# Side-chain changes in a minibinder against a Burkholderiales thioredoxin

Target, thiol reductase thioredoxin: MPSLNSDKKSWWMLCLCAEWCNVCRALRPEFESLATDWPHIRFAWVDVEDEEALVGELEIETFPTLLIGDADEVRFLGPVQPRAQVLARLLAGLTSGDGVALDDSLALAALKAVIQSRG

Starting binder, 66 residues: NKRPMRPYDESQERILERVRQVLSREYGFEAEKVDIFYVMQLEGNVWRAGFFYEGRIYIYIVELPQ

Co-folded model of the target and the binder:
Amino acid sequence: MPSLNSDKKSWWMLCLCAEWCNVCRALRPEFESLATDWPHIRFAWVDVEDEEALVGELEIETFPTLLIGDADEVRFLGPVQPRAQVLARLLAGLTSGDGVALDDSLALAALKAVIQSRG
Amino acid sequence: NKRPMRPYDESQERILERVRQVLSREYGFEAEKVDIFYVMQLEGNVWRAGFFYEGRIYIYIVELPQ
Repeated sequence: MPSLNSDKKSWWMLCLCAEWCNVCRALRPEFESLATDWPHIRFAWVDVEDEEALVGELEIETFPTLLIGDADEVRFLGPVQPRAQVLARLLAGLTSGDGVALDDSLALAALKAVIQSRG
Repeated sequence: NKRPMRPYDESQERILERVRQVLSREYGFEAEKVDIFYVMQLEGNVWRAGFFYEGRIYIYIVELPQ
């Protein structure tokens, strides 16, 4: 559904991971499959070591970590159990208006950088 | 200086029941309905937990008894 002249921004779900992380590698096919259930949300897999410029100064200690939001605000940043059902439930809650925007300038910068690079 | 990045450690899930008890005792959640989707130790006995409860998402910082 294209939005010409719309003020609405598309949401993105970023999965922040590293190549060496076995639980991340096992999750990735399910993450990509999940995207087909959410056609209006952009999904991106980000390797924080290979794409350091996009991640910037944002520090990630635990994989997988999700970064969810749009170009104006971050709605979620945190580690999650590496299970597609958790990701799906989180998206369902956030898109129904649950939660609040996070005031995290490093997370927003990373999200914007990915959106500009992949968008 | 910086801690190594690590995969989510499912062995931390032994903490889940303790977190549920704090959420119930101190915040009034029904422990059996608390569906934790992550825990992360911040320092000492202080933890951050994300959970689903009655269709909503919560993120709390809780202190576990020693």

The site has two main parts. A binder loop at positions 5–8 lies against target W20, C21 and E61–F63, while the binder's strands cover target F76, P79–Q81 and the helix carrying V86, R89 and L90. All structures and binding outcomes here are computed, not measured.

## Round 1: G to A at position 55

Binder G55 grazes target D98. With alanine, the binder is predicted to bind just as tightly. A55 finds no steady partner, and binder I57 loses its contacts with target D98. Glycine stays.

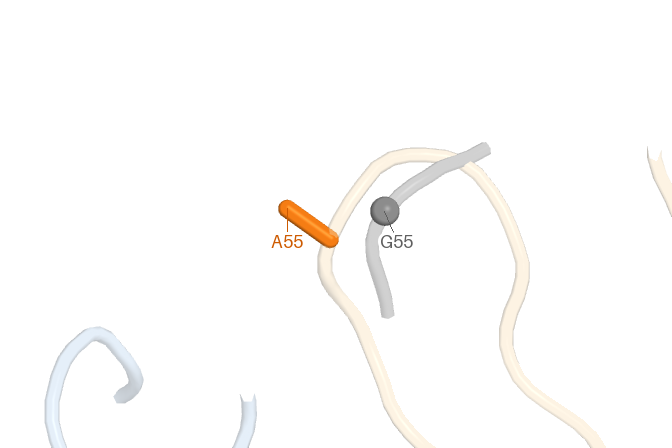
G to A at position 55, with the old side chain gray and the new orange; target residues, blue in other close-ups, are too distant to appear. These views use one predicted model apiece and draw its polar contacts as dashes; only those that persist from model to model count as bonds in the text.

## Round 2: M to R at position 5

Binder M5 rests against target W20, V48, E49 and F63. Arginine is expected to strengthen the complex and is carried forward. It loses the W20 contact but forms a salt bridge with target E49 and a hydrogen bond to the target's I60 backbone. These polar contacts may explain the gain in this particular background.

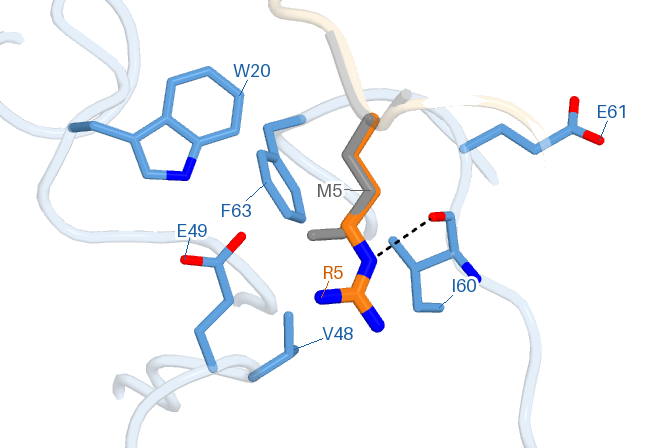
M to R at position 5, near target W20, E49, I60 and F63.

## Round 3: F to E at position 52

Binder F52 lies against target R89 and L90. Glutamate makes the modelled binder less sticky, so phenylalanine stays. The variant cannot be placed reliably on the target, though a charge would plausibly suit the leucine surface poorly.

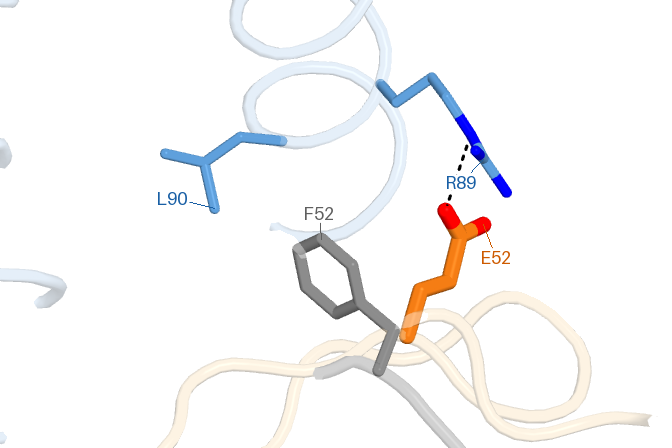
F to E at position 52, near target R89 and L90.

## Round 4: G to N at position 55

Binder G55 again only brushes target D98. The asparagine variant's predicted binding is on par with the best design so far. The added amide makes no lasting target contact and is not kept.

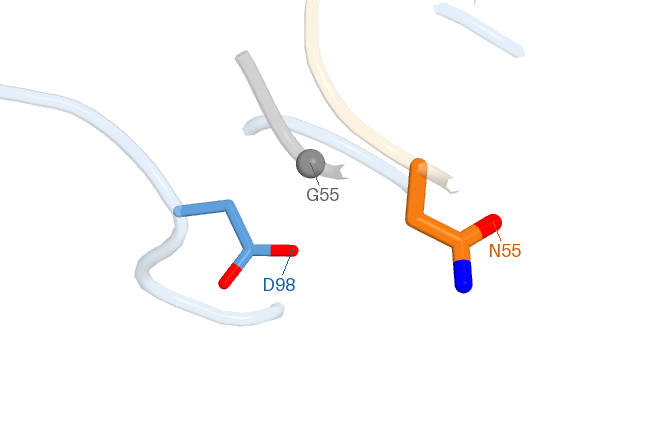
G to N at position 55, near target D98.

## Round 5: R to N at position 6

Binder R6 forms backbone hydrogen bonds with target E61 and F63. With asparagine, predicted binding is looser, so arginine stays. N6 loses those bonds and merely skims target T62. Because they are main-chain bonds, the side chain may act through the loop's shape.

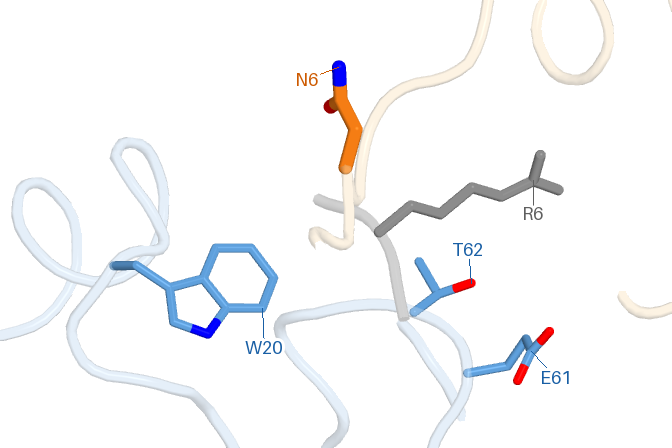
R to N at position 6, near target W20, E61 and T62.

## Round 6: Y to M at position 38

Binder Y38, on the first strand, contacts target P79 and V80. Methionine is expected to strengthen the complex and is kept. It settles against target F76, G78 and P79, while binder I36 gains a backbone hydrogen bond to target Q81. A flexible nonpolar chain may let the strand seat better.

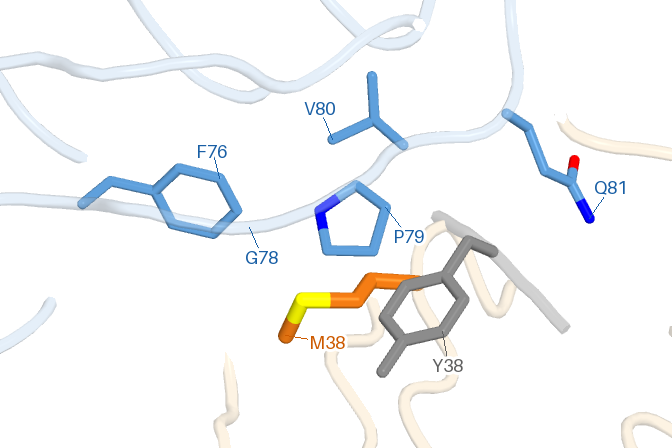
Y to M at position 38, near target F76, G78, P79 and V80.

## Round 7: G to R at position 55

Binder G55 sits at the fringe, by target D98. Arginine leaves the modelled binder no more or less sticky, and glycine stays. Despite the opposite charges, no salt bridge forms.

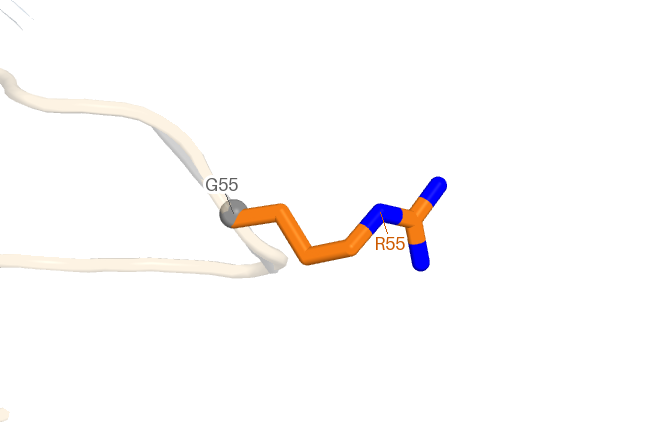
G to R at position 55, with no target residue close enough to draw.

## Round 8: R to K at 3, D to A at 35, R to E at 48, I to V at 59

Binder R3 touches target E59, and binder D35 pairs with target R83 and R89. Binder R48 hydrogen-bonds to the target's L77 backbone, and binder I59 meets target F76. This variant's predicted binding is far weaker, and it is dropped.

A35 loses both salt bridges, and the other three new residues have no steady partners. Lost polar contacts probably matter, but no single change can be blamed.

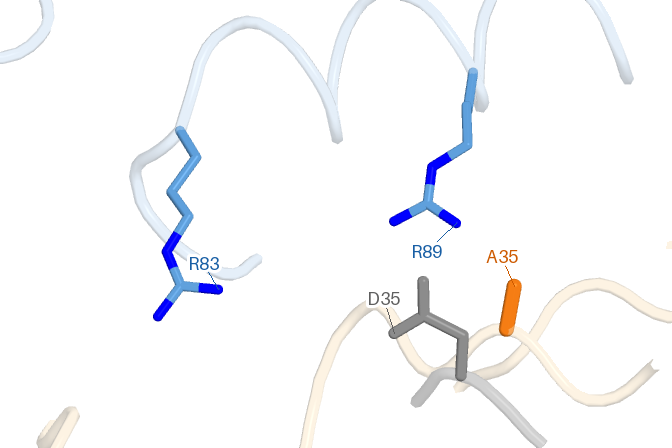
D to A at position 35, near target R83 and R89.

## Round 9: M to Q at position 40

Binder M40 leans on target P79. With glutamine, the binder is predicted to bind more tightly, and the change is kept. Q40 touches the same proline, so the contacts do not explain the gain.

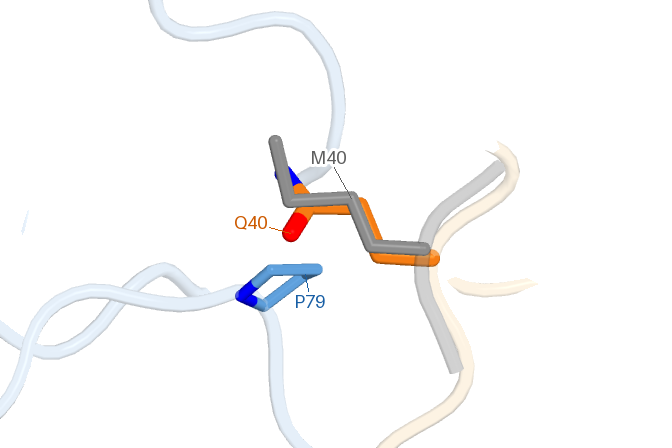
M to Q at position 40, beside target P79.

## Round 10: Y to W at position 8

Binder Y8 contacts target Q81 and P82 and shares a backbone hydrogen bond with target F63. Tryptophan is expected to strengthen the complex and is carried forward. It keeps these contacts and adds target T62 and V80, suggesting that the larger ring better fills the space between the two target loops.

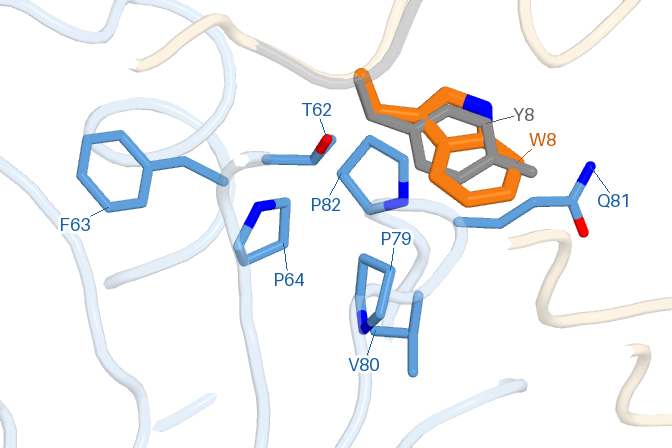
Y to W at position 8, among target T62, F63 and V80–P82.

## Round 11: R to M at 5, Q to D at 12, L to M at 16, I to V at 36

Binder R5 engages target V48, E49, I60 and F63. Binder Q12 grazes target T62, while binder L16 and I36 graze target Q81. Together, the changes make the modelled binder stickier, and all four are kept.

M5 trades arginine's polar bonds for contact with target W20, and M16 rests on target Q81. D12 and V36 remain marginal, while binder R6 gains a salt bridge with target E61. The credit belongs to the set.

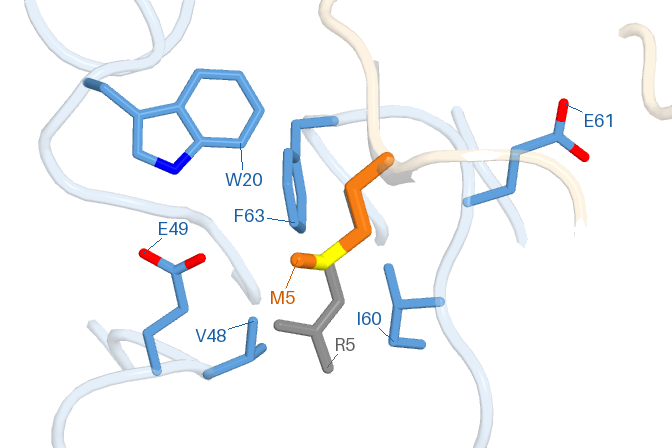
R to M at position 5, near target W20, E49, I60 and F63.

## Round 12: I to V at position 59

Binder I59 now only skims target F76. The valine variant's predicted binding matches the best design so far, which stays. V59 has no steady contact, so that light touch seems dispensable here.

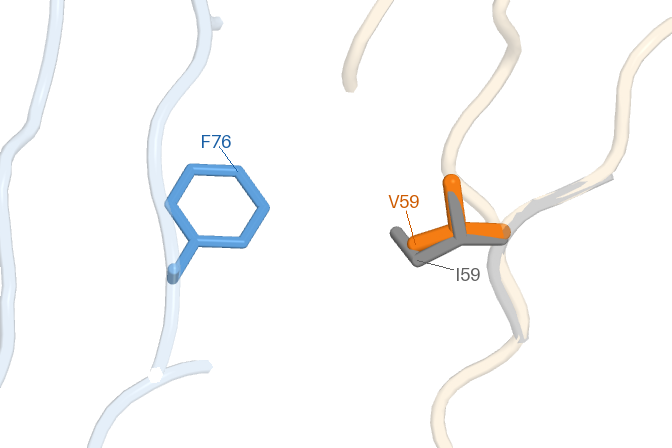
I to V at position 59, near target F76.

## Round 13: M to R at position 5

Binder M5 lies against target W20, E49 and F63. With arginine, predicted binding is just as tight, and methionine stays. The bonds to target E49 and I60 return without the benefit seen in round 2, so their value apparently depends on the surrounding sequence.

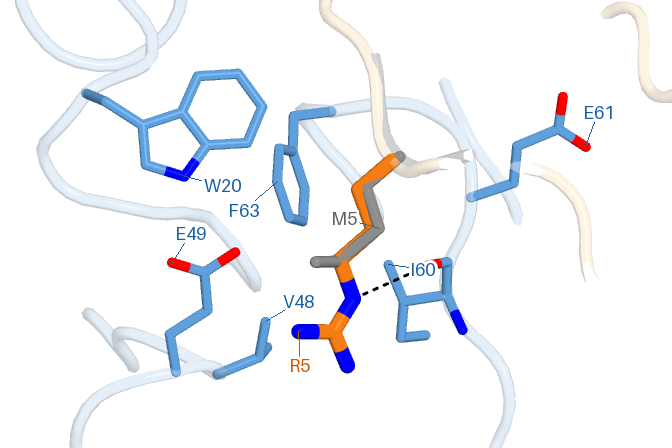
M to R at position 5, near target W20, V48, E49 and I60.

## Round 14: W to P at position 8

Binder W8 spans target T62 and P79–P82 and bonds to the target's F63 backbone. Proline is expected to weaken the complex greatly and is dropped. It contacts only target V23. Proline lacks both a broad aromatic face and a backbone NH, which probably costs the packing and the hydrogen bond together.

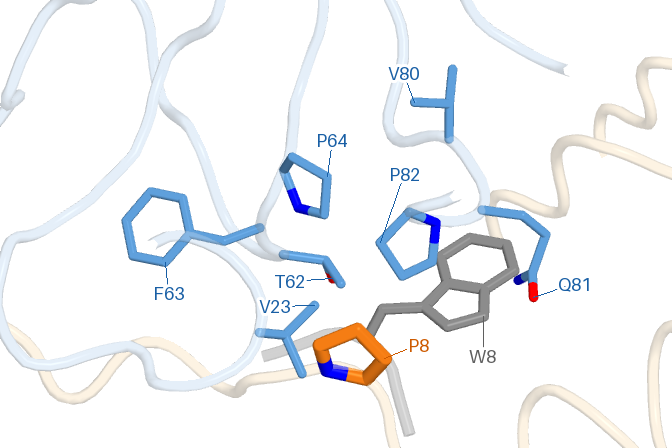
W to P at position 8, near target V23, T62, F63 and V80–P82.

## Round 15: M to F at 5, P to E at 7, W to T at 8, I to W at 59

Binder M5 touches target W20, E49 and F63, and binder P7 covers target W20 and C21. Binder W8 spans target T62 and P79–P82, while binder I59 brushes target F76. The changes make the modelled binder far less sticky, and none is kept.

F5 only grazes target E61. T8 retains the backbone bond to target F63 but packs against P82 alone. E7 bonds to the backbone of target N22 and V23, and W59 reaches target F76 and G99, apparently too little to offset the loop's lost packing.

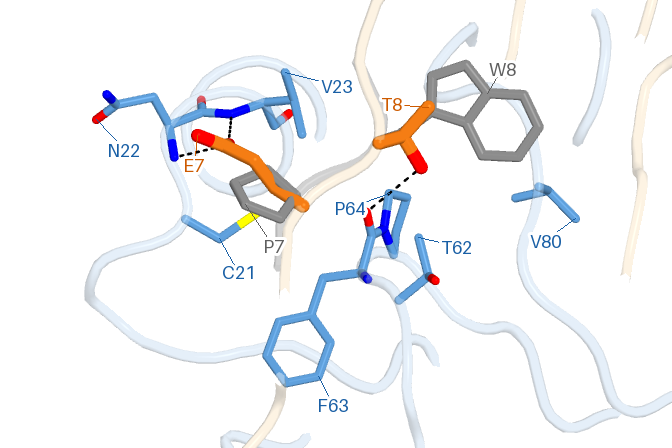
W to T at position 8 and P to E at position 7, near target C21–V23 and F63.

## Round 16: F to M at position 52

Binder F52 covers target R89 and L90. The methionine variant's computed binding is on par with the best design so far, so phenylalanine stays. M52 keeps both contacts, suggesting that nonpolar reach matters more than aromaticity.

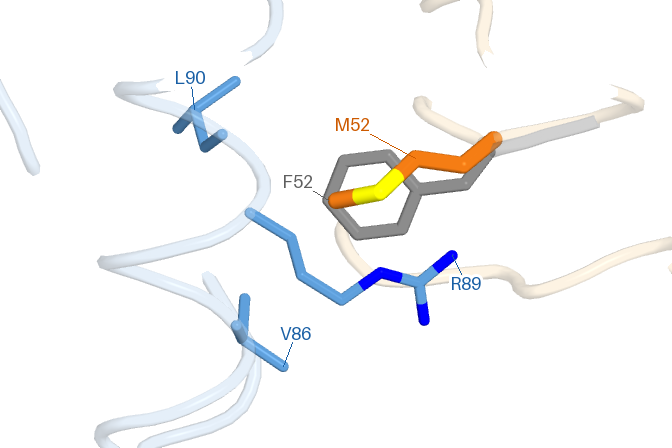
F to M at position 52, near target V86, R89 and L90.

## Round 17: K to P at position 2

Binder K2 has no steady target partner. With proline, predicted binding is about as tight, and lysine stays. P2 just brushes target E59, consistent with a peripheral position.

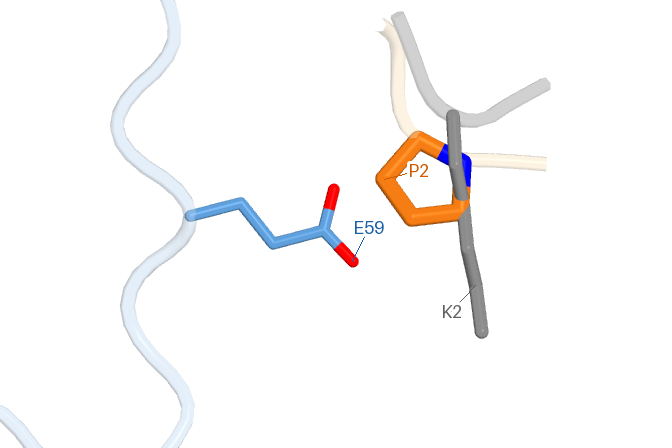
K to P at position 2, near target E59.

## Round 18: D to E at 35, V to Y at 36, F to M at 37, F to V at 52

Binder D35 pairs with target R89, binder V36 skims target Q81, and binder F52 covers target R89 and L90. Binder F37 nestles among target F76, V80, V86 and L90 and bonds to the Q81 backbone. The combination is expected to weaken the complex greatly and is dropped.

Y36 reaches target V86, but the other three new residues hardly touch the target. Losing aromatic packing, a backbone bond and a salt bridge together probably explains the drop.

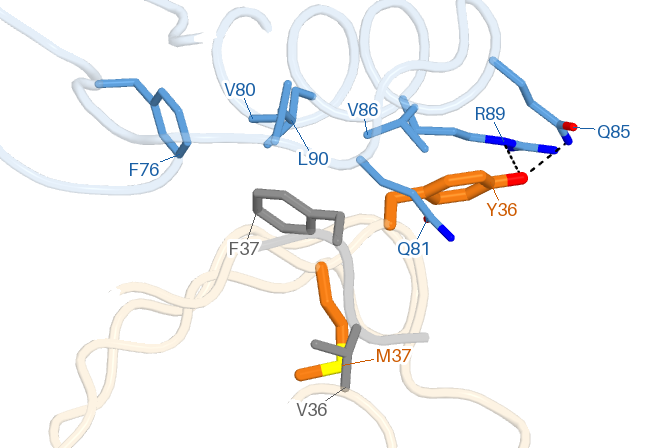
F to M at position 37 and V to Y at position 36, near target F76, V80, Q81, V86 and L90.

## The final design

The best design overall comes from round 11: NKRPMRPWDESDERIMERVRQVLSREYGFEAEKVDVFMVQQLEGNVWRAGFFYEGRIYIYIVELPQ

Its predicted binding is far stronger than that of the start, from which it differs by W8, D12, M16, V36, M38 and Q40.

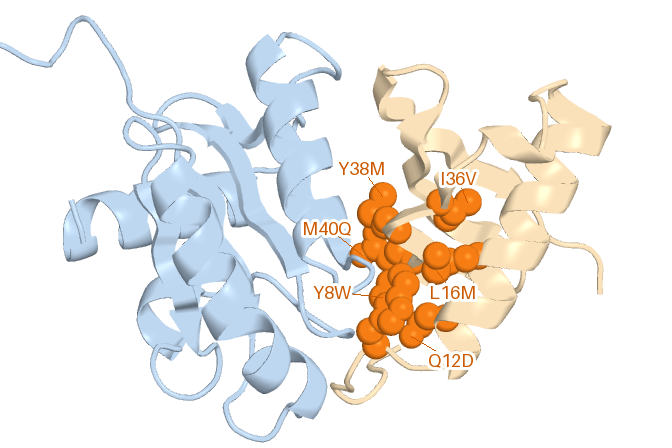
The final complex, with the target pale blue, the binder pale orange and side chains that differ from the start as orange spheres.

## What this target wants from a binder

In the binder's loop, the predictions favor tryptophan at position 8, with R6 and W8 bonding to the target backbone at E61 and F63. Binder P7 covers target W20 and C21, and position 5 accepts methionine or arginine in the final background.

On the strands, they favor methionine at 38 and glutamine at 40 beside target P79, and a sizeable nonpolar residue at 52 against target R89 and L90. Binder F37 in the hydrophobic patch and D35 opposite target R89 also look important, although both are changed only in groups. Binder positions 2, 55 and 59 are indifferent to the single changes tried.

The predictions argue against proline at 8, asparagine at 6, glutamate at 52, and combinations that strip away the central aromatic packing or the salt bridge to target R89.